The target is a DUF721 domain-containing protein from a candidate division Zixibacteria bacterium: MYNSEPKNIGAIISDLIKNLGYEKKLSELDAVKNWEEVAGDKISKISRAIKISDGRLTVRVPDPAWKQQLIFLKKELIAALNARLGKAVVNDIYFV

The starting binder is an antibody Fv: VH: EVQLLESGGGLVQPGGSLRLSCAASGFTISDYAMTWVRQAPGKGLEWVSSILVFLNITYYADSVKGRFTISRDNSKNTLYLQMNSLRAEDTAVYYCAKGLPLDQPIYSPALWGRGTLVTVSS VL: DIQMTQSPSSLSASVGDRVTITCRASQSISSRLNWYQQKPGKAPKLLIYAASSLQSGVPSRFSGSGSGTDFTLTISSLQPEDFATYYCQQAQSSLLTFGQGTKLEIK

Backbone model:
């Protein structure tokens, strides 16, 4: 027997939908916050995570040389972000 | 003032283990890619392992994968190479190297220590 | 894996000579190519990074050129302290590879 809570199936499904929606939004906000921790002190001073939408993290990098280097490390940065988040939230980074 | 000091080399029998250390001074290893490169007597340079310390990502040459582990202790500013199941072909001088600044090509061992000799003799 | 092939394997030259050493990658590495000098019993020393950028403290007689798959290290006027083994290394892949080395000897 599963959890024996008295809720009906309709209420359980509604709670799951709300929790998944909040959990996704919080995970996306955590990805923006975690950019600084993943990138470390040096990269954080020359870049800034702006937003995330549909798994695409937008990161501003004003210096062209740094932008090219971070583009080169894109797969590593995605892997490090998702490792810290504990799940695959980020699937792409767009450097502006 | 920037220095890398390797230690932990020595004579070991096949199947044995050694742990190499690389103490860094004058810079913070967490800002760099750090690399182990080895050179067998009379031979060329062979890459062993790297760690992108700032991302906590490790890479290994196929010849050492599953036997060697690169790691670090940021609080001691020290890089390690744990070498297990050692073989005669692992006999080499092992160099620790600091990469270029992060705005330059990442996989570029730039400053090298003096190396430490590992001899695996049956 | 990206294989790096140096040419020649060894060469003899006199002080004052212009020397060129070539390095070929098995696939494009853009300009992500480094050159090292190693003297017997010493650690390698970085000379050139990013194909053509001179490392701090390296004499200007050393220069690098090339992109893609073909790269050249040039010593414009050979000095006694330049007799050493030279290695190229690709920085395109996280699985670093070195050329087999070029030994430069005094004639």
């Amino acid at each position: 027997m599963y959890n024996s809570e008295p809720k009906n199936i309709g209420a359980i499904i509604s709670d799951l939908i709300k929790n998944l929606g909040y959990e996704k939004k919080l995970s996306e906000l955590d990805a923006v916050k975690n950019w600084e921790e993943v990138a470390g002190d040096k990269i954080s001073k020359i870049s800034r995570a702006i937003k995330i939408s549909d798994g695409r993290l937008t990161v501003r990098v004003p210096d062209p040389a740094w932008k090219q280097q971070l583009i080169f490390l894109k797969k590593e940065l995605i892997a490090a972000l998702n490792a810290r988040l504990g799940k695959a939230v980020v699937n792409d980074i767009y450097f502006v | 003032e920037v220095q890398l000091l390797e230690s932990g080399g020595g004579l070991v029998q096949p199947g044995g283990s050694l742990r190499l250390s690389c103490a860094a001074s004058g810079f913070t290893i967490s800002d760099y890619a750090m690399t182990w490169v080895r050179q067998a007597p009379g031979k060329g340079l062979e890459w062993v392992s790297s760690i992108l310390v700032f991302l906590n990502i490790t890479y290994y040459a196929d010849s050492v994968k599953g036997r060697f582990t690169i790691s670090r202790d940021n609080s001691k500013n020290t890089l390690y190479l744990q070498m297990n199941s050692l073989r005669a072909e692992d006999t080499a001088v092992y160099y620790c190297a600091k990469g270029l600044p992060l705005d330059q090509p990442i996989y570029s061992p730039a400053l090298w220590g003096r190396g430490t000799l590992v001899t695996v003799s049956s | 894996d990206i294989q790096m092939t140096q040419s020649p394997s060894s060469l003899s030259a006199s002080v004052g000579d212009r020397v060129t050493i070539t390095c070929r990658a098995s696939q494009s590495i853009s300009s992500r190519l480094n050159w090292y000098q190693q003297k017997p019993g010493k650690a390698p020393k970085l000379l050139i990074y990013a194909a053509s950028s001179l490392q701090s403290g390296v004499p200007s007689r050393f220069s690098g050129s090339g992109s893609g798959t073909d790269f050249t290290l040039t010593i414009s006027s050979l000095q006694p302290e330049d007799f050493a083994t030279y290695y190229c290394q690709q920085a395109q892949s996280s699985l670093l590879t070195f050329g087999q080395g070029t030994k430069l000897e005094i004639k």

The site is mostly helical. It offers hydrophobic side chains, including Val38, Ile43, Trp66, Phe72, Leu73 and Leu77, along with polar Lys42, Gln69 and Glu76. Binder residues are marked VH or VL and numbered sequentially along each chain. Every structure and every effect on binding described here is computed, not measured.

Problem: VH Tyr59, in CDR-H2, hydrogen-bonds to target Glu76. Is VH Y59H expected to increase affinity?

Solution: No; no real change is expected, and the starting design remains the running best. Histidine only grazes Glu76, while VH Ile57 picks up contact with target Ala80. The hydrogen bond may be dispensable, or the new packing may offset its loss.

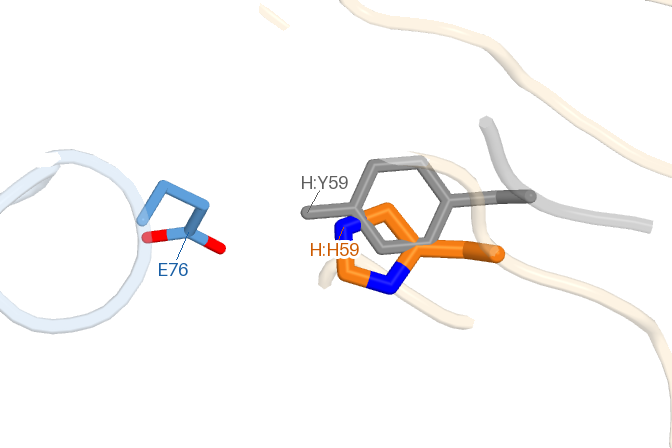
VH Y59H beside target Glu76, with the old side chain gray, the new one orange and the target blue. Here and below, any dashes link polar atoms that lie close in one sampled model; some don't hold up in repeat predictions, and the text doesn't count them.

Problem: VH Asp31, in CDR-H1, rests against target Lys42. How does VH D31N look for binding?

Solution: Unremarkable, with predicted binding about unchanged, so aspartate stays. The neutral asparagine makes no lasting target contact, which suggests that the contact with Lys42 contributes little.

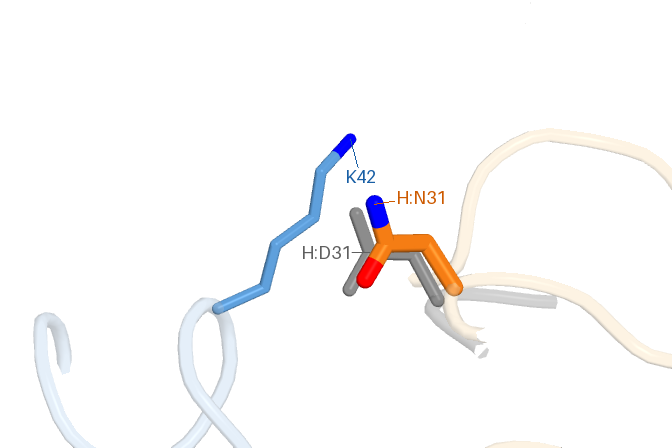
VH D31N beside target Lys42.

Problem: VL Arg32, in CDR-L1, lies against target Phe72. Would VL R32S hurt how this binder sticks to the target?

Solution: Yes, it is predicted to hurt badly, and arginine stays. The variant cannot be placed reliably on the target. Serine is probably too short to replace a long, cationic side chain against an aromatic ring.

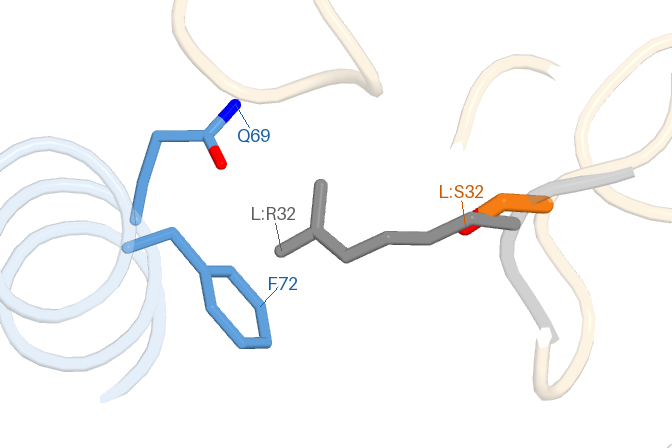
VL R32S with target Gln69 and Phe72.

Problem: VH Pro105, in CDR-H3, only brushes target Gln69. Is VH P105L expected to increase affinity?

Solution: Yes, an increase is expected, and this becomes the running best. Leucine itself hardly meets Gln69, but its neighbors shift. VH Ile106 gains a backbone hydrogen bond to Gln69, and VH Asp103 meets target Ala65, though it also nears the like-charged target Asp63. VH Leu55 loses contact with target Glu76. The benefit plausibly comes from a change in loop shape.

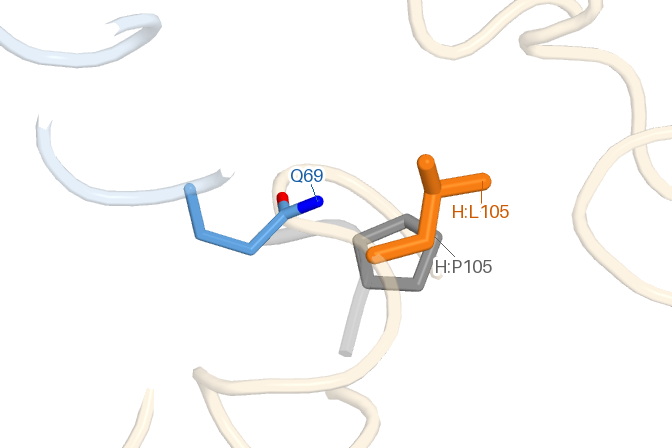
VH P105L beside target Gln69.

Problem: VH Phe54, in CDR-H2, sits against target Ile43 and Leu73, while VL Ala91, in CDR-L3, skims target Phe72. How does VH F54W + VL A91L look for binding?

Solution: Poor; predicted binding deteriorates sharply, and the pair is dropped. No dependable model of the complex emerges. Both substitutions add bulk, but this round cannot tell which is responsible.

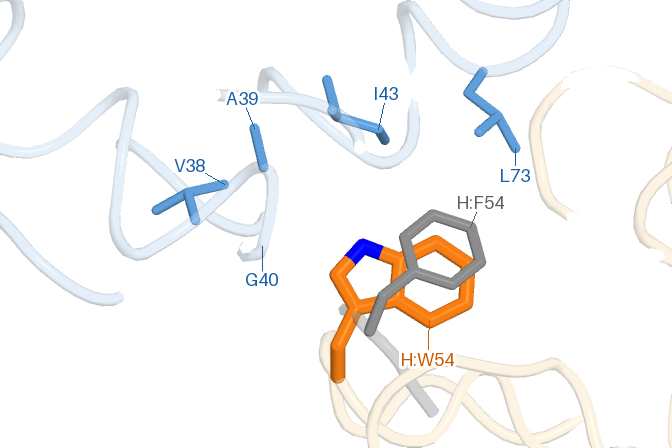
VH F54W among target Val38, Ala39, Gly40, Ile43 and Leu73.

Problem: VH Tyr32, in CDR-H1, makes glancing contact with target Lys42, and VH Phe54 still sits against Ile43 and Leu73. Would VH Y32N + F54W hurt binding?

Solution: No, it is actually predicted to help, and both substitutions join Leu105 in the running best. VH Trp54 keeps both hydrophobic contacts, adds target Ala39 and hydrogen-bonds to that residue's backbone. VH Asn32 has no persistent contact. Elsewhere, VH Leu52 meets target Glu76, and VH Asp103 leaves target Asp63 and Ala65. Tryptophan's ring NH, a donor that phenylalanine lacks, is an appealing explanation, although neither substitution is tested alone.

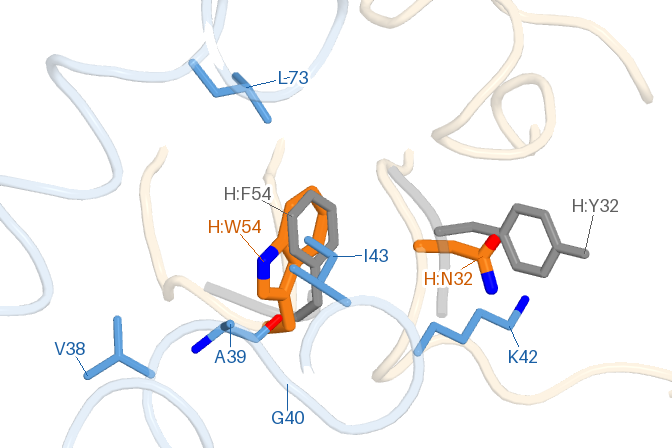
VH Y32N + F54W with target residues including Ala39, Lys42, Ile43 and Leu73.

Problem: VL Ala91 has only marginal contact with target Phe72. Is VL A91L alone expected to increase affinity?

Solution: No; a large decrease is expected, so alanine stays. Leucine's contact with Phe72 is just as marginal, and the contacts do not explain the loss.

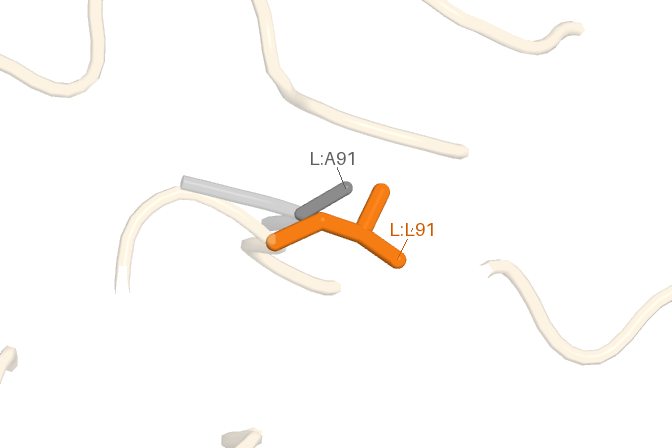
VL A91L, with no target residue near enough to draw.

Problem: VH Asp103, in CDR-H3, leans on target Trp66. How does VH D103P look for binding?

Solution: Poor; computed binding falls steeply, and the running best is unchanged. The variant has no trustworthy placement on the target. Proline restricts the backbone, which may not suit the loop in its present form, with leucine at VH 105.

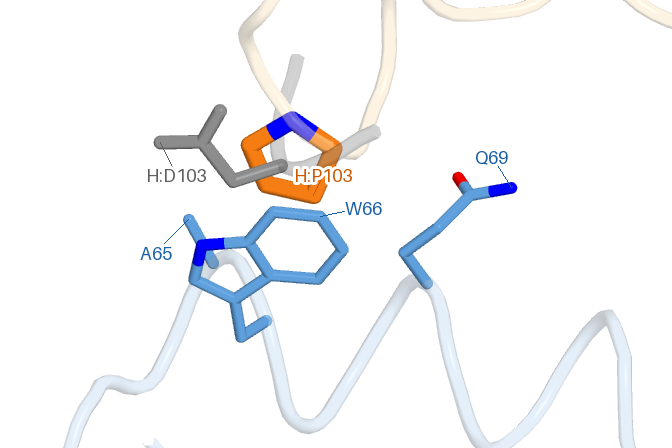
VH D103P with target Ala65, Trp66 and Gln69.

Problem: VH Leu105 scarcely reaches target Gln69. Would VH L105P, restoring the original residue, hurt binding?

Solution: Yes, it is predicted to hurt a great deal, so leucine stays. Proline touches Gln69 just as lightly, but VH Ile106 loses its backbone hydrogen bond to that residue, and VH Trp54 loses target Leu73. As in the fourth round, position 105 seems to act by arranging other residues.

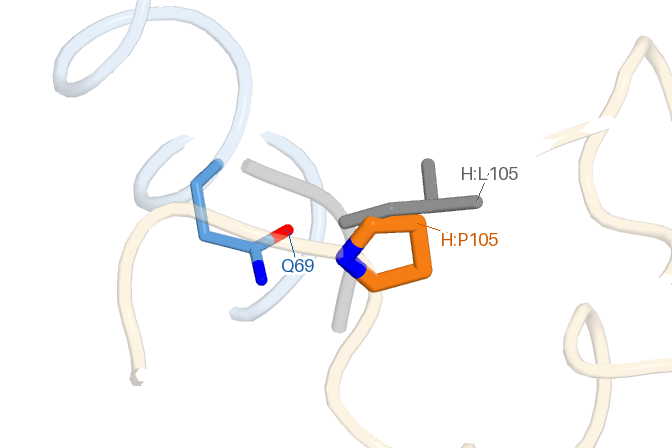
VH L105P beside target Gln69.

Problem: VH Gln104, in CDR-H3, makes a backbone hydrogen bond to target Gln69, and VL Arg32 lies against target Phe72. Is VH Q104S + VL R32L expected to increase affinity?

Solution: No; a large decrease is expected, and neither is kept. The modelled complex is too uncertain to supply contacts. Losing the arginine is a likely cause, given VL R32S, but VH Q104S may contribute.

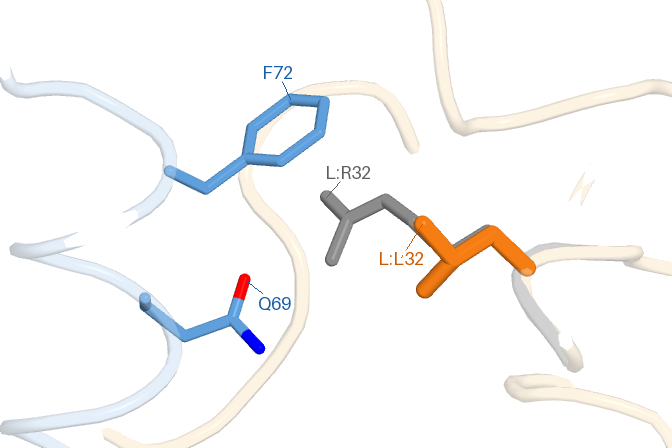
VL R32L laid onto the earlier design's pose, with target Gln69 and Phe72.

Problem: VH Trp54 contacts target Ala39, Ile43 and Leu73 and bonds to the Ala39 backbone. VH Tyr107, in CDR-H3, rests on target Phe72 and hydrogen-bonds to Glu76. How does VH W54F + Y107R look for binding?

Solution: Poor; predicted binding is far weaker, and the pair is dropped. VH Phe54 holds Ile43 and Leu73 but loses Ala39. VH Arg107 forms a salt bridge with Glu76 and a hydrogen bond to the Phe72 backbone, giving up the packing against Phe72. The new polar links apparently fail to repay these losses, though the cost cannot be divided between the substitutions.

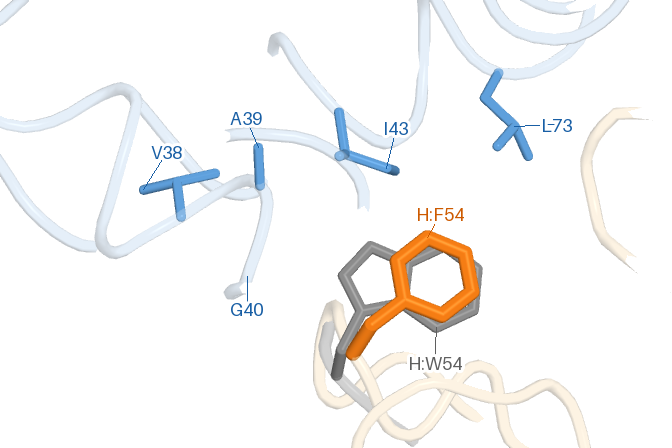
VH W54F among target Val38, Ala39, Gly40, Ile43 and Leu73.

Problem: VH Asp31 touches target Lys42, and VL Arg32 touches target Phe72. Would VH D31W + VL R32G hurt binding?

Solution: Yes, it is predicted to hurt severely, and neither is kept. No reliable bound arrangement is found. Glycine removes the side chain that meets Phe72, which could be enough to explain the result, so the tryptophan's effect remains unknown.

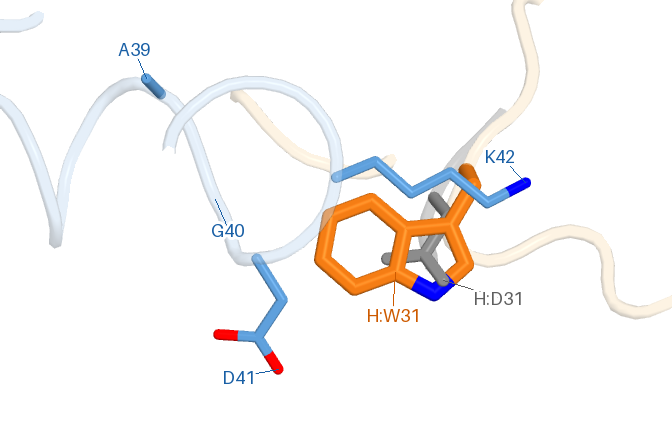
VH D31W with target Ala39, Gly40, Asp41 and Lys42.

Problem: VL Arg32 still sits against target Phe72. Is VL R32I, which puts a hydrophobic residue there, expected to increase affinity?

Solution: No; a large decrease is expected, and arginine stays. Again the binder cannot be positioned with confidence. Hydrophobicity alone seems insufficient, and arginine's reach or its flat, charged tip may be what suits the ring.

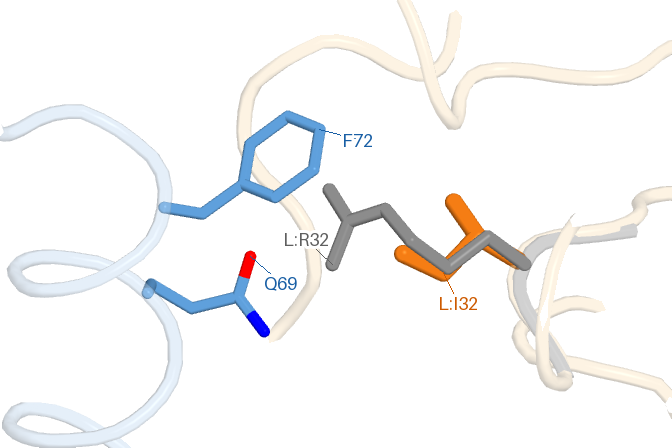
VL R32I laid onto the earlier design's pose, with target Gln69 and Phe72.

Problem: VH Leu52, in CDR-H2, presses against target Glu76. How does VH L52H look for binding?

Solution: Poor; modelled binding deteriorates greatly, so leucine stays. Histidine could in principle bond to glutamate, but no credible complex results. Its rigid, polar ring may fit this space less well than leucine does.

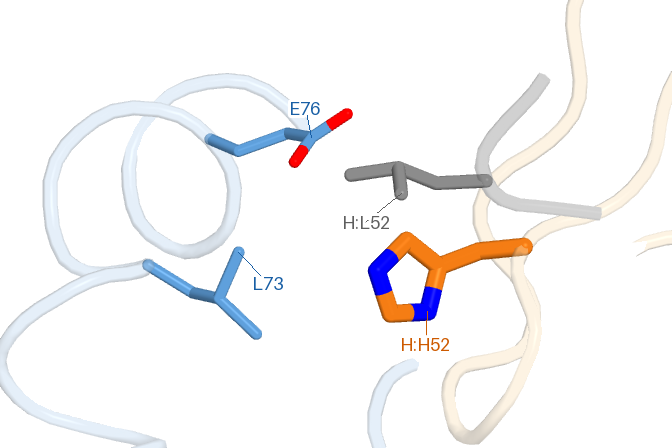
VH L52H with target Leu73 and Glu76.

Problem: VH Asp103 leans on target Trp66, and VH Leu105 brushes target Gln69. Would VH D103P + L105P hurt binding?

Solution: No, it is predicted to help, and the pair enters the running best. VH Pro103 contacts target Ala65 as well as Trp66, while VH Pro105 still only brushes Gln69. VH Leu102 gains packing against Gln69, and VH Gln104 loses its backbone hydrogen bond to it. Each substitution alone is predicted to be very harmful in the same background, so the benefit belongs to the combination. Perhaps the two prolines together set a loop shape that neither supports alone.

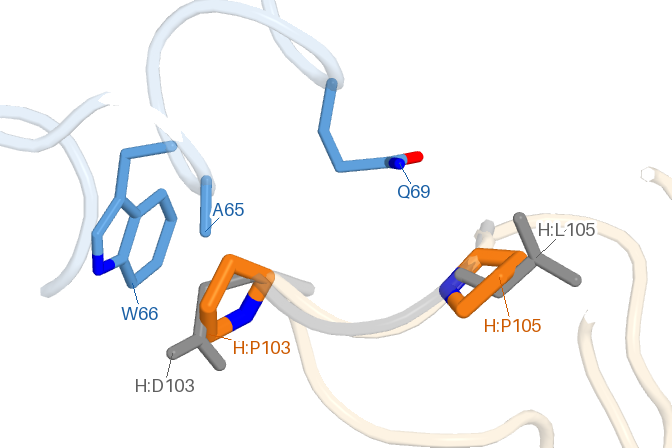
VH D103P + L105P with target Ala65, Trp66 and Gln69.

Problem: VL Ala91 still just skims target Phe72. With CDR-H3 altered, is VL A91L expected to increase affinity?

Solution: No; no real change is expected, and alanine stays. Leucine again makes little contact with Phe72. Its earlier penalty is gone, possibly because the altered loop accommodates the bulk, though the contacts do not show why.

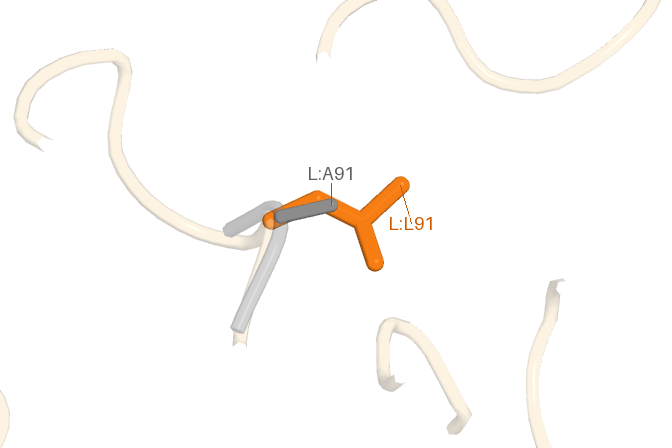
VL A91L, with no target residue close enough to show.

The best design overall comes from the fifteenth round: VH: EVQLLESGGGLVQPGGSLRLSCAASGFTISDNAMTWVRQAPGKGLEWVSSILVWLNITYYADSVKGRFTISRDNSKNTLYLQMNSLRAEDTAVYYCAKGLPLPQPIYSPALWGRGTLVTVSS VL: DIQMTQSPSSLSASVGDRVTITCRASQSISSRLNWYQQKPGKAPKLLIYAASSLQSGVPSRFSGSGSGTDFTLTISSLQPEDFATYYCQQAQSSLLTFGQGTKLEIK

It differs from the start by VH Y32N + F54W + D103P, with VH 105 back at proline. It is predicted to bind far better than the starting design, and confidence in its modelled interface is moderate.

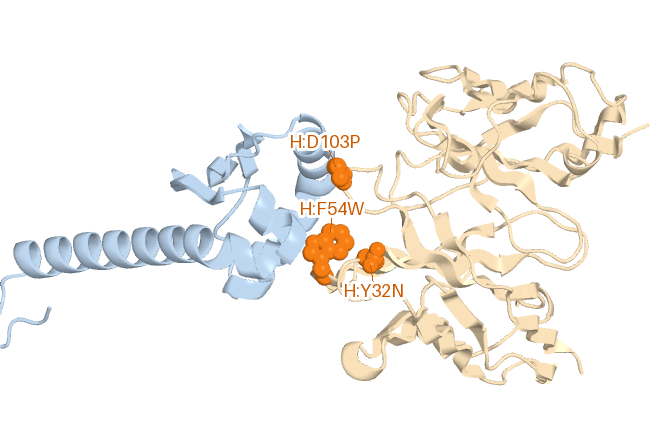
The whole final complex, with the target pale blue, the binder pale orange and the side chains that differ from the start as orange spheres.

Against this target, the predictions favor hydrophobic packing on the helices, supported by a few hydrogen bonds. In CDR-H2, that means tryptophan at VH 54 to cover target Ile43 and bond to the Ala39 backbone, and leucine at VH 55 against target Val38, Glu76, Leu77 and Ala80. VH Leu52 and Ile57 also flank Glu76, while VH Tyr59 gives it a hydrogen bond that appears replaceable.

In CDR-H3, they favor nonpolar side chains: VH Leu102 on target Ile43, Trp66 and Gln69, VH Pro103 on Ala65 and Trp66, and VH Ile106 on Phe72 and Leu73. VH Tyr107 combines packing against target Phe72 with a hydrogen bond to Glu76. VL Arg32 also meets Phe72, and every variant lacking it is predicted to bind far worse.

The predictions argue against replacing that arginine, putting histidine at VH 52, or giving up VH Trp54 and Tyr107 together. Leucine at VL 91 is neutral at best. VH 103 and 105 are best chosen as a pair, because proline at 103 is favored with proline at 105 and strongly disfavored with leucine there.